The target is a gp436 family protein from Betaproteobacteria.

Target sequence: MSYATQQDMVSRFGNREMVALTDRDNTGVIDASVLSGGLTAADNEINVYLAGRYDLPLASTPTIVRDFACDIARYRLCSSEVTETKEIRDRYKDAVAFFTKVSRGEISLGLNALQQPIVATAGGVKSISSPGVFTDEALDGY

Starting binder: SRIREAARRIADEFLRRHGPSEQMAAAIYQLIENDGPRDSIEVIARLFRARNDEELARELERLLQ

The predicted pose of the binder on its target:
């Protein structure tokens, strides 16, 4: 369902920052509806990267995926009402770099008991045949 | 909206070219329909580039001009 929760956001960034990012009506508390919107935006973004390599929803959410989901959610919460800092943007860029590599099969999420990394890939796989159009011979023969 | 319709048509061409799973198609469409047009285009263009389709990525980004 969701890769991260409100508690995950509070644990990672602190209550004060979550109030600052979500409390558009100056109530002094986290606006759960605004925060949920940021978390949903992160979920939708991550699913685009994962859908080509993993059955969704994931059987379990690796800690690194949860943590990057928090970073994406924080970035998306900054859109119109709160200006992102360089740190928020840099963490977002790191999350994007990670998920891009996952989408290419360059990083495995560690859920491989039932899902083979496509990278496996290089050795052989869907090259045409095999695998690899960039096969072992090409690499070793340099 | 007109931007969302255009983005969907470009995504349809990507899906036709690359034959992806129904799950990937659903994820792309869900992003287009539920997120802001700029945010969704940004993410989907990155996906297209990750799959080496620079042409469709640029076409998608042109919608924001």
């Amino acid at each position: 369902m969701s890769y991260a929760t409100q508690q995950d956001m509070v644990s990672r960034f602190g209550n004060r920052e979550m109030v600052a990012l979500t409390d558009r009506d100056n109530t002094g508390v986290i606006d759960a509806s605004v925060l949920s919107g940021g978390l949903t935006a992160a979920d939708n973004e991550i699913n685009v990267y994962l859908a080509g390599r993993y059955d969704l929803p994931l059987a379990s959410t690796p800690t690194i995926v949860r943590d990057f989901a928090c970073d994406i959610a924080r970035y998306r919460l900054c859109s119109s009402e709160v200006t992102e800092t360089k740190e928020i943007r840099d963490r977002y860029k790191d999350a994007v770099a990670f998920f891009t590599k996952v989408s290419r099969g360059e990083i495995s999420l560690g859920l491989n008991a039932l899902q083979q990394p496509i990278v496996a890939t290089a050795g052989g796989v869907k090259s045409i045949s095999s695998p690899g159009v960039f096969t072992d011979e090409a690499l070793d023969g340099y | 909206s007109r931007i969302r319709e255009a983005a969907r048509r470009i995504a349809d061409e990507f899906l036709r070219r690359h034959g992806p799973s129904e799950q990937m198609a659903a994820a792309i469409y869900q992003l287009i329909e539920n997120d802001g047009p700029r945010d969704s285009i940004e993410v989907i263009a990155r996906l297209f580039r990750a799959r080496n389709d620079e042409e469709l990525a640029r076409e998608l980004e042109r919608l924001l001009q």

All structures and changes in binding described here are computed predictions, not measurements.

## Candidate 1: Q23L

Problem: Gln23, in the binder's second helix, lies against target Ala51, Asp55 and Leu56 and hydrogen-bonds to the backbone of Ala51, Tyr54 and Leu56. What does Q23L do?

Solution: Predicted binding is sharply reduced, and no reliable binding arrangement emerges. Leucine's side chain cannot form hydrogen bonds, so it probably leaves those backbone groups without a partner.

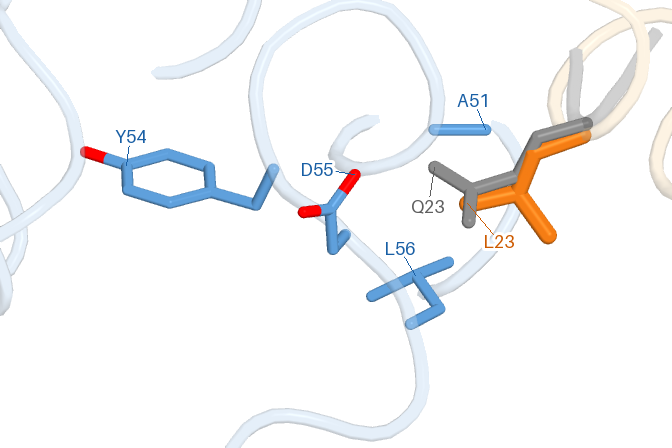
Q23L laid onto the earlier design's pose near target Ala51, Tyr54, Asp55 and Leu56, with the old side chain gray, the new one orange and target residues blue. The close-ups each come from a single predicted structure, whose polar contacts are dashed; only those that persist from model to model count as bonds in the text.

## Candidate 2: Q23M

Problem: Methionine is closer to glutamine in length and flexibility. How does Q23M fare against the same stretch of target backbone?

Solution: It too is predicted to bind far more weakly, with its placement uncertain. Similar reach is apparently not enough, which points to glutamine's amide as the important feature.

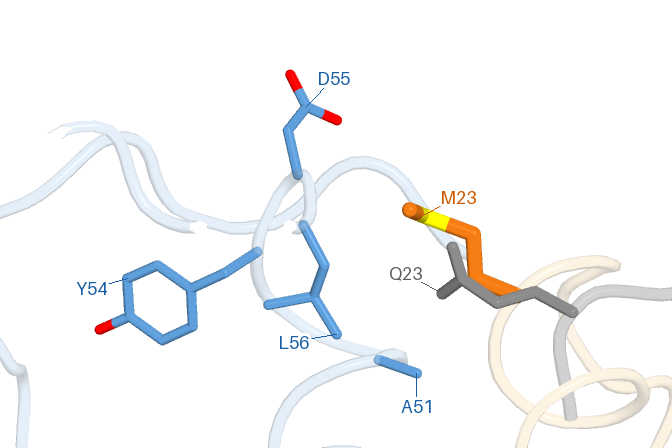
Q23M with target Ala51, Tyr54, Asp55 and Leu56.

## Candidate 3: E22P

Problem: The binder's Glu22, near the start of helix 2, has no lasting contact with the target. What follows from E22P?

Solution: Predicted binding is improved, and E22P is carried forward. Pro22 makes no regular contact either, so the effect may be indirect. Proline often suits a helix's first turn and could steady the neighboring Gln23.

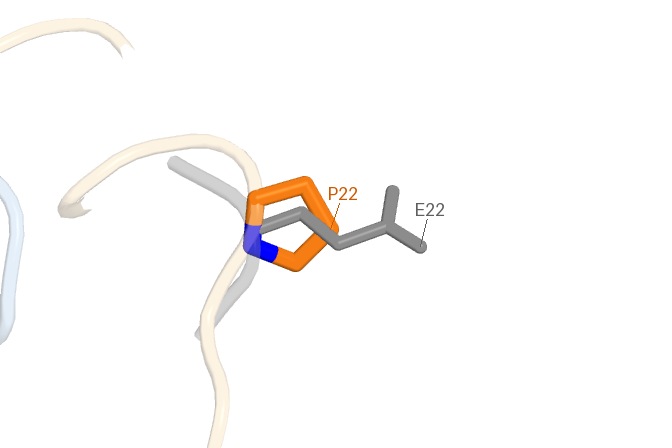
E22P, with no target residue close enough to draw.

## Candidate 4: L47A

Problem: Leu47, in the binder's third helix, rests against target Val48. What happens when L47A shortens it?

Solution: The mutation is predicted to impair binding severely, leaving no dependable model of the complex. Alanine's methyl group is probably too short to cover Val48.

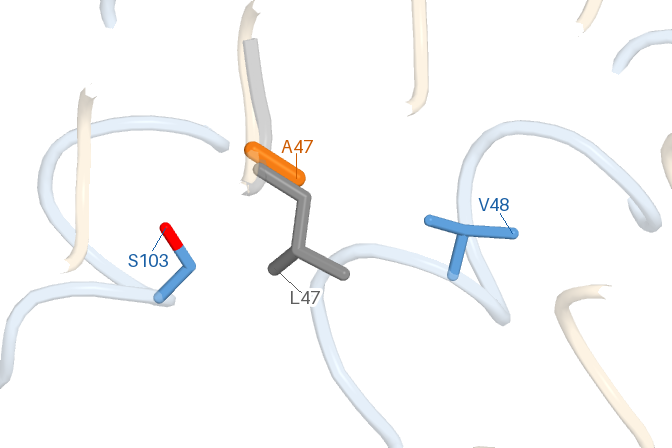
L47A laid onto the earlier design's pose, with target Val48 and Ser103.

## Candidate 5: L31R

Problem: Leu31, on binder helix 2, touches target Asn44 and Val48. What is the effect of the long, charged side chain of L31R?

Solution: Predicted binding is greatly reduced, and the binder's position becomes uncertain. A charge is costly to bury, and the surface around Val48 likely needs a nonpolar partner.

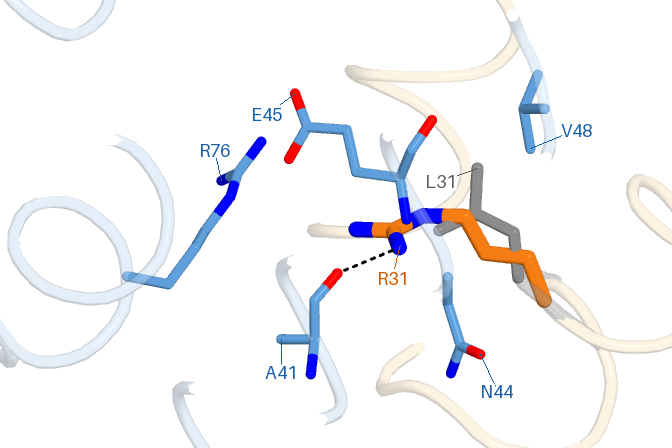
L31R with target Ala41, Asn44, Glu45, Val48 and Arg76.

## Candidate 6: V43F

Problem: Val43, on binder helix 3, sits against target Glu45, Val48 and Tyr49. How does V43F change things?

Solution: This candidate is predicted to bind much more weakly and cannot be placed with confidence. Phenylalanine is also hydrophobic, so size is the likely trouble: its ring may hold the helices apart.

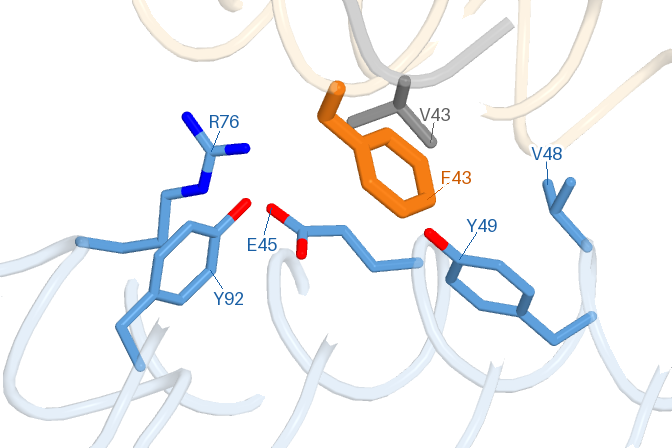
V43F with target Glu45, Val48, Tyr49, Arg76 and Tyr92.

## Candidate 7: A27S

Problem: Ala27, on binder helix 2, meets target Asn47 and Val48. What comes of adding a hydroxyl with A27S?

Solution: Predicted binding is heavily reduced, with no trustworthy arrangement of the pair. The hydroxyl may be buried without a hydrogen-bond partner, and serine also favors helices less than alanine does.

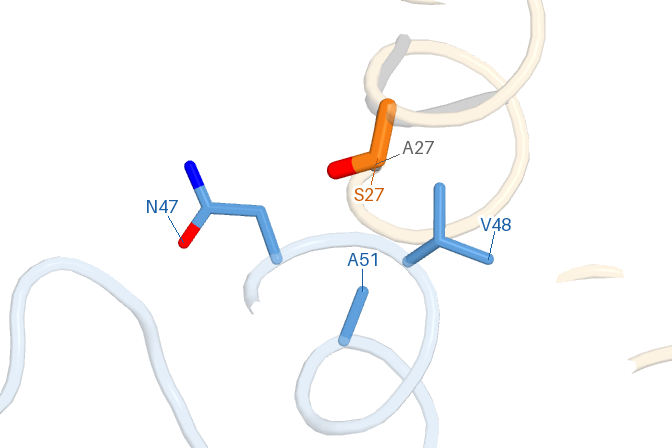
A27S with target Asn47, Val48 and Ala51.

## Candidate 8: Q23L and R49H

Problem: The binder's Gln23 bonds to the target backbone, while its Arg49, in helix 3, only grazes target Arg104. What do Q23L and R49H do together?

Solution: The pair is predicted to impair binding greatly. The binder shifts, bringing Leu23 against target Thr40, and His49 has no regular partner. Binder Gln30 loses its hydrogen bond to target Asn44, and binder Asp39 its salt bridge to target Arg76. Q23L was damaging alone, so it could account for the result.

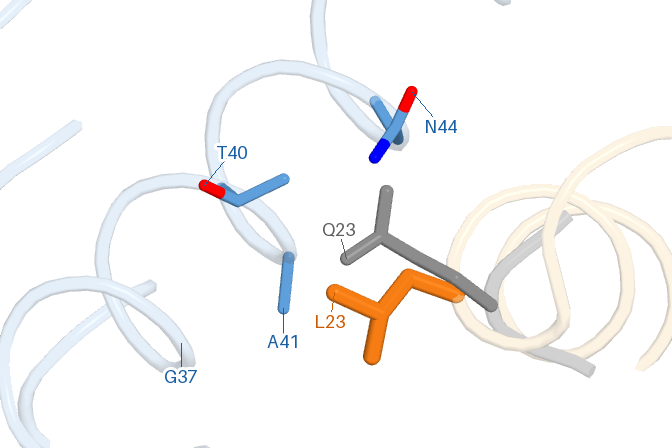
Q23L with the old binder laid onto the new pose, near target Gly37, Thr40, Ala41 and Asn44.

## Candidate 9: L47W

Problem: Back at the binder's Leu47, which covers target Val48, what does the large ring system of L47W do?

Solution: Predicted binding is strongly reduced, and no convincing complex forms. Tryptophan probably crowds the site. Taken with L47A, this suggests a space suited to a medium-sized side chain.

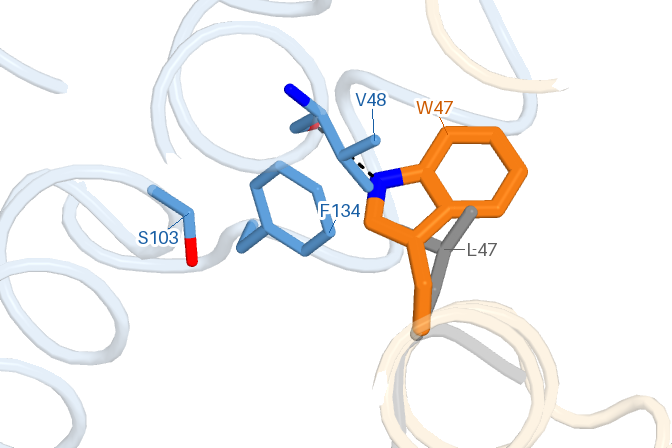
L47W with target Val48, Ser103 and Phe134.

## Candidate 10: G19R

Problem: Gly19, in the loop before binder helix 2, makes no consistent target contact. What about G19R?

Solution: This candidate is predicted to bind more tightly and becomes the best design so far, keeping E22P. Arg19 finds no stable partner. Elsewhere, binder Asp35 gains contact with target Ala41, while binder Gln30 loses its hydrogen bond to target Asn44. These contacts do not clearly explain the gain, though replacing glycine may stiffen the loop.

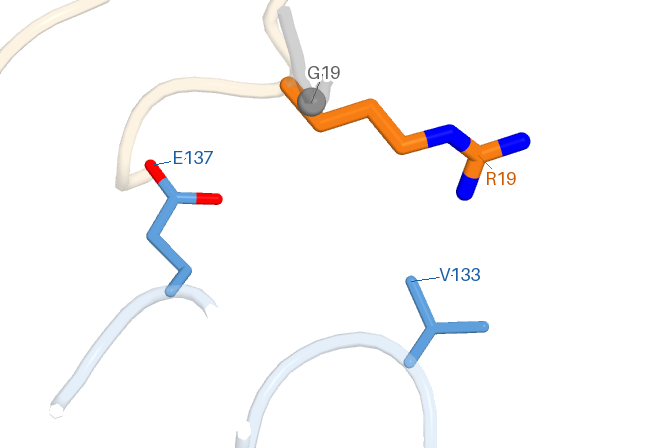
G19R with the old binder laid onto the new pose, near target Val133 and Glu137.

## Candidate 11: R46M and R51N

Problem: Arg46, on binder helix 3, forms a salt bridge with target Glu45, hydrogen-bonds to Tyr49 and Tyr92, and touches Val96, though it lies near the like-charged Arg76. The binder's Arg51, on the same helix, has no regular contact. How do R46M and R51N fare?

Solution: Predicted binding is drastically reduced, leaving the binder's placement in doubt. Methionine cannot reproduce arginine's polar interactions, a plausible cause, but R51N may contribute.

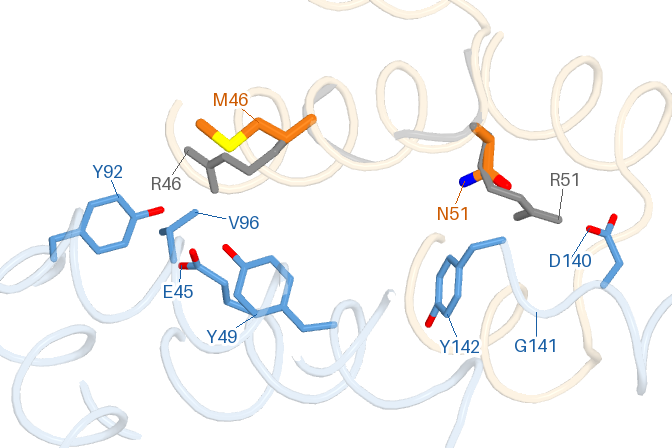
R46M and R51N laid onto the earlier design's pose, with target residues including Glu45, Tyr49, Tyr92 and Val96.

## Candidate 12: M24L and E54D

Problem: Met24, on binder helix 2, touches target Ala51, while Glu54, on helix 4, has no lasting target contact. What do M24L and E54D do?

Solution: Together they are predicted to improve binding, and both join the best design so far. Leu24 reaches target Val48 as well as Ala51, while Asp54 stays out of contact. Fuller coverage of this hydrophobic patch is a reasonable explanation, although neither mutation is tested alone.

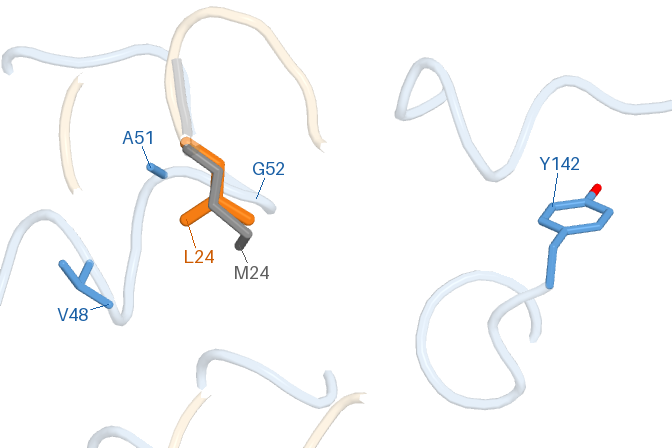
M24L with target Val48, Ala51, Gly52 and Tyr142.

## Candidate 13: D12R and L47Y

Problem: The binder's Asp12, in helix 1, does not engage the target, and its Leu47 lies against target Val48. What is the result of D12R with L47Y?

Solution: Predicted binding is reduced. Arg12 finds no regular partner, while Tyr47 touches target Val48 and Tyr49. However, binder Asp35 loses target Ala41 and Asn44, and binder Val43 loses Val48. The ring may nudge its neighbors away, consistent with L47W, though D12R's share is unknown.

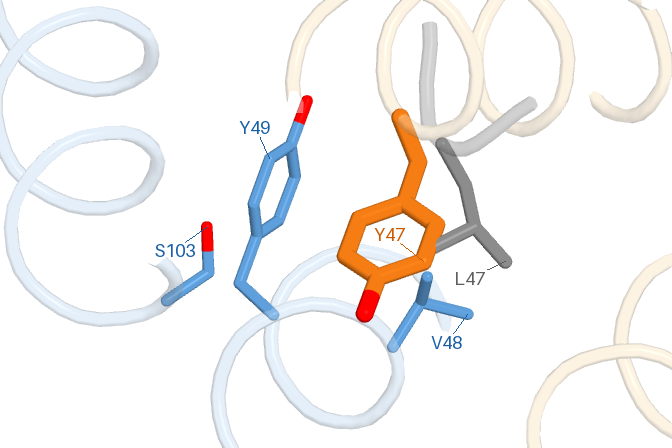
L47Y with target Val48, Tyr49 and Ser103.

## Candidate 14: Y29F

Problem: Tyr29 belongs to binder helix 2 but has no persistent contact with the target. What does removing its hydroxyl with Y29F do?

Solution: Predicted binding is essentially unchanged, and the mutation is not kept. Phe29 also stays off the interface, so the hydroxyl seems to matter little.

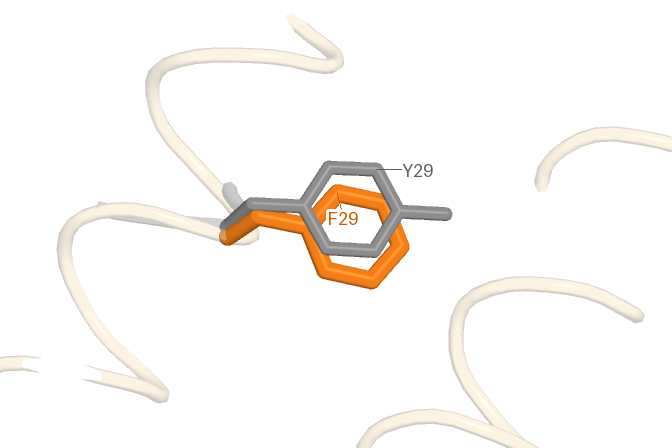
Y29F, with no target residue near enough to show.

## Candidate 15: R8K and R46T

Problem: The binder's Arg8, in helix 1, has no regular target partner, whereas its Arg46 engages target Glu45, Tyr49, Tyr92 and Val96. How do R8K and R46T perform?

Solution: This candidate is predicted to bind more weakly. Lys8 remains out of contact, and Thr46 only rests against target Tyr49. Binder Leu24 and Leu31 pick up target Gly52 and Glu45 respectively, but binder Asp35 now sits near the like-charged Glu45. Losing arginine's salt bridge and hydrogen bonds probably outweighs the added contacts, though R8K is not tested separately.

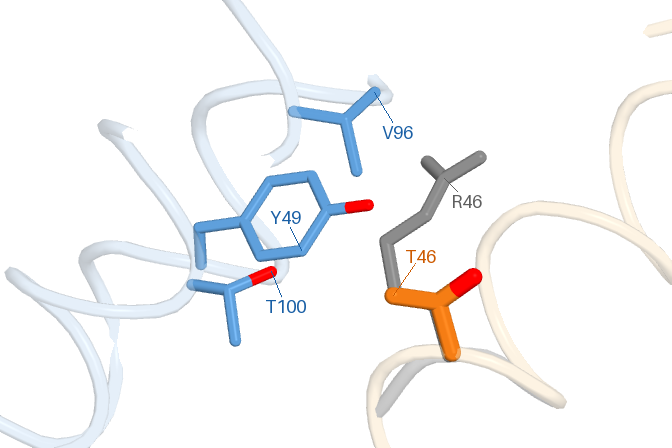
R46T with the old binder laid onto the new pose, near target Tyr49, Val96 and Thr100.

## Candidate 16: L24Y and R46A

Problem: The binder's Leu24 covers target Val48 and Ala51, and its Arg46 bonds to target Glu45, Tyr49 and Tyr92. What happens with L24Y and R46A?

Solution: Predicted binding is severely reduced, with no credible placement for the binder. Tyrosine may be too bulky at position 24, and alanine gives up the polar network at 46. Either or both could be responsible.

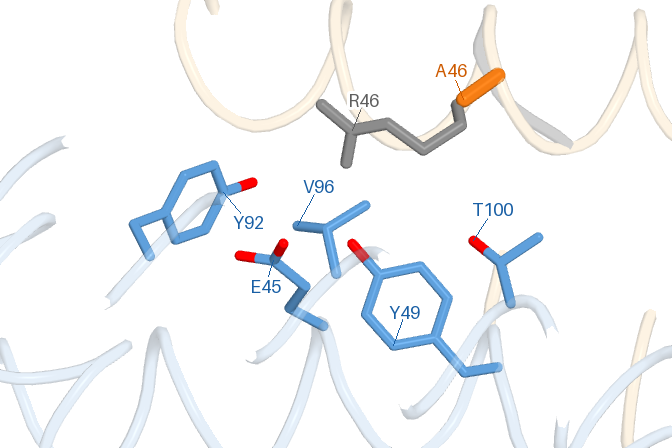
R46A laid onto the earlier design's pose, with target Glu45, Tyr49, Tyr92, Val96 and Thr100.

## Candidate 17: L15I and D35E

Problem: Leu15, in binder helix 1, makes no consistent target contact. Asp35, in the loop after helix 2, touches target Ala41 and hydrogen-bonds to Asn44. What do L15I and D35E do?

Solution: Predicted binding is about the same, so neither is kept. Ile15 stays off the interface, while Glu35 preserves both interactions and also leans against Asn44. Binder Val43 loses target Tyr49, and binder Arg46 is no longer close to target Arg76. These small changes may offset one another.

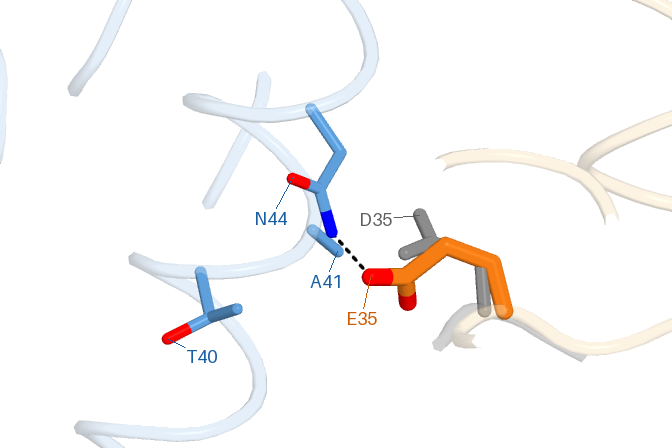
D35E with target Thr40, Ala41 and Asn44.

## What this target wants

The best design overall is candidate 12, carrying G19R, E22P, M24L and E54D. It is predicted to bind far more tightly than the starting binder, with a confidently modelled interface.

Final binder: SRIREAARRIADEFLRRHRPSPQLAAAIYQLIENDGPRDSIEVIARLFRARNDDELARELERLLQ

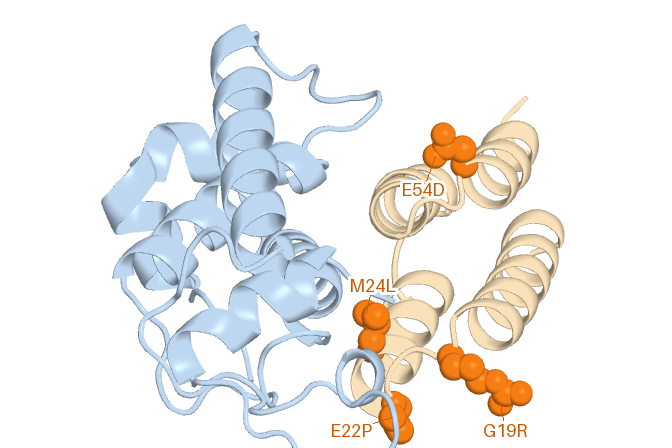
The final complex, with the target pale blue, the binder pale orange and side chains that differ from the start shown as orange spheres.

The predictions favor closely fitted nonpolar side chains around target Val48, supplied by the binder's Leu24, Ala27, Leu31, Val43 and Leu47. Avoid a hydroxyl at 27, a positive charge at 31, a large ring at 43 or 47, and shrinking 47 to alanine.

Around that patch, they favor specific polar partners. Binder position 23 wants glutamine, whose amide bonds to the backbone of target Ala51, Tyr54 and Leu56; leucine and methionine are poor substitutes. Arginine appears best at 46, engaging target Glu45, Tyr49 and Tyr92, although every replacement came with a second mutation. Either acidic residue at 35 can hydrogen-bond to target Asn44. Binder Asp39 and Glu42 form salt bridges with target Arg76, but neither was varied.

Away from direct contact, the predictions favor the binder's Arg19 and Pro22, possibly because they steady the start of helix 2.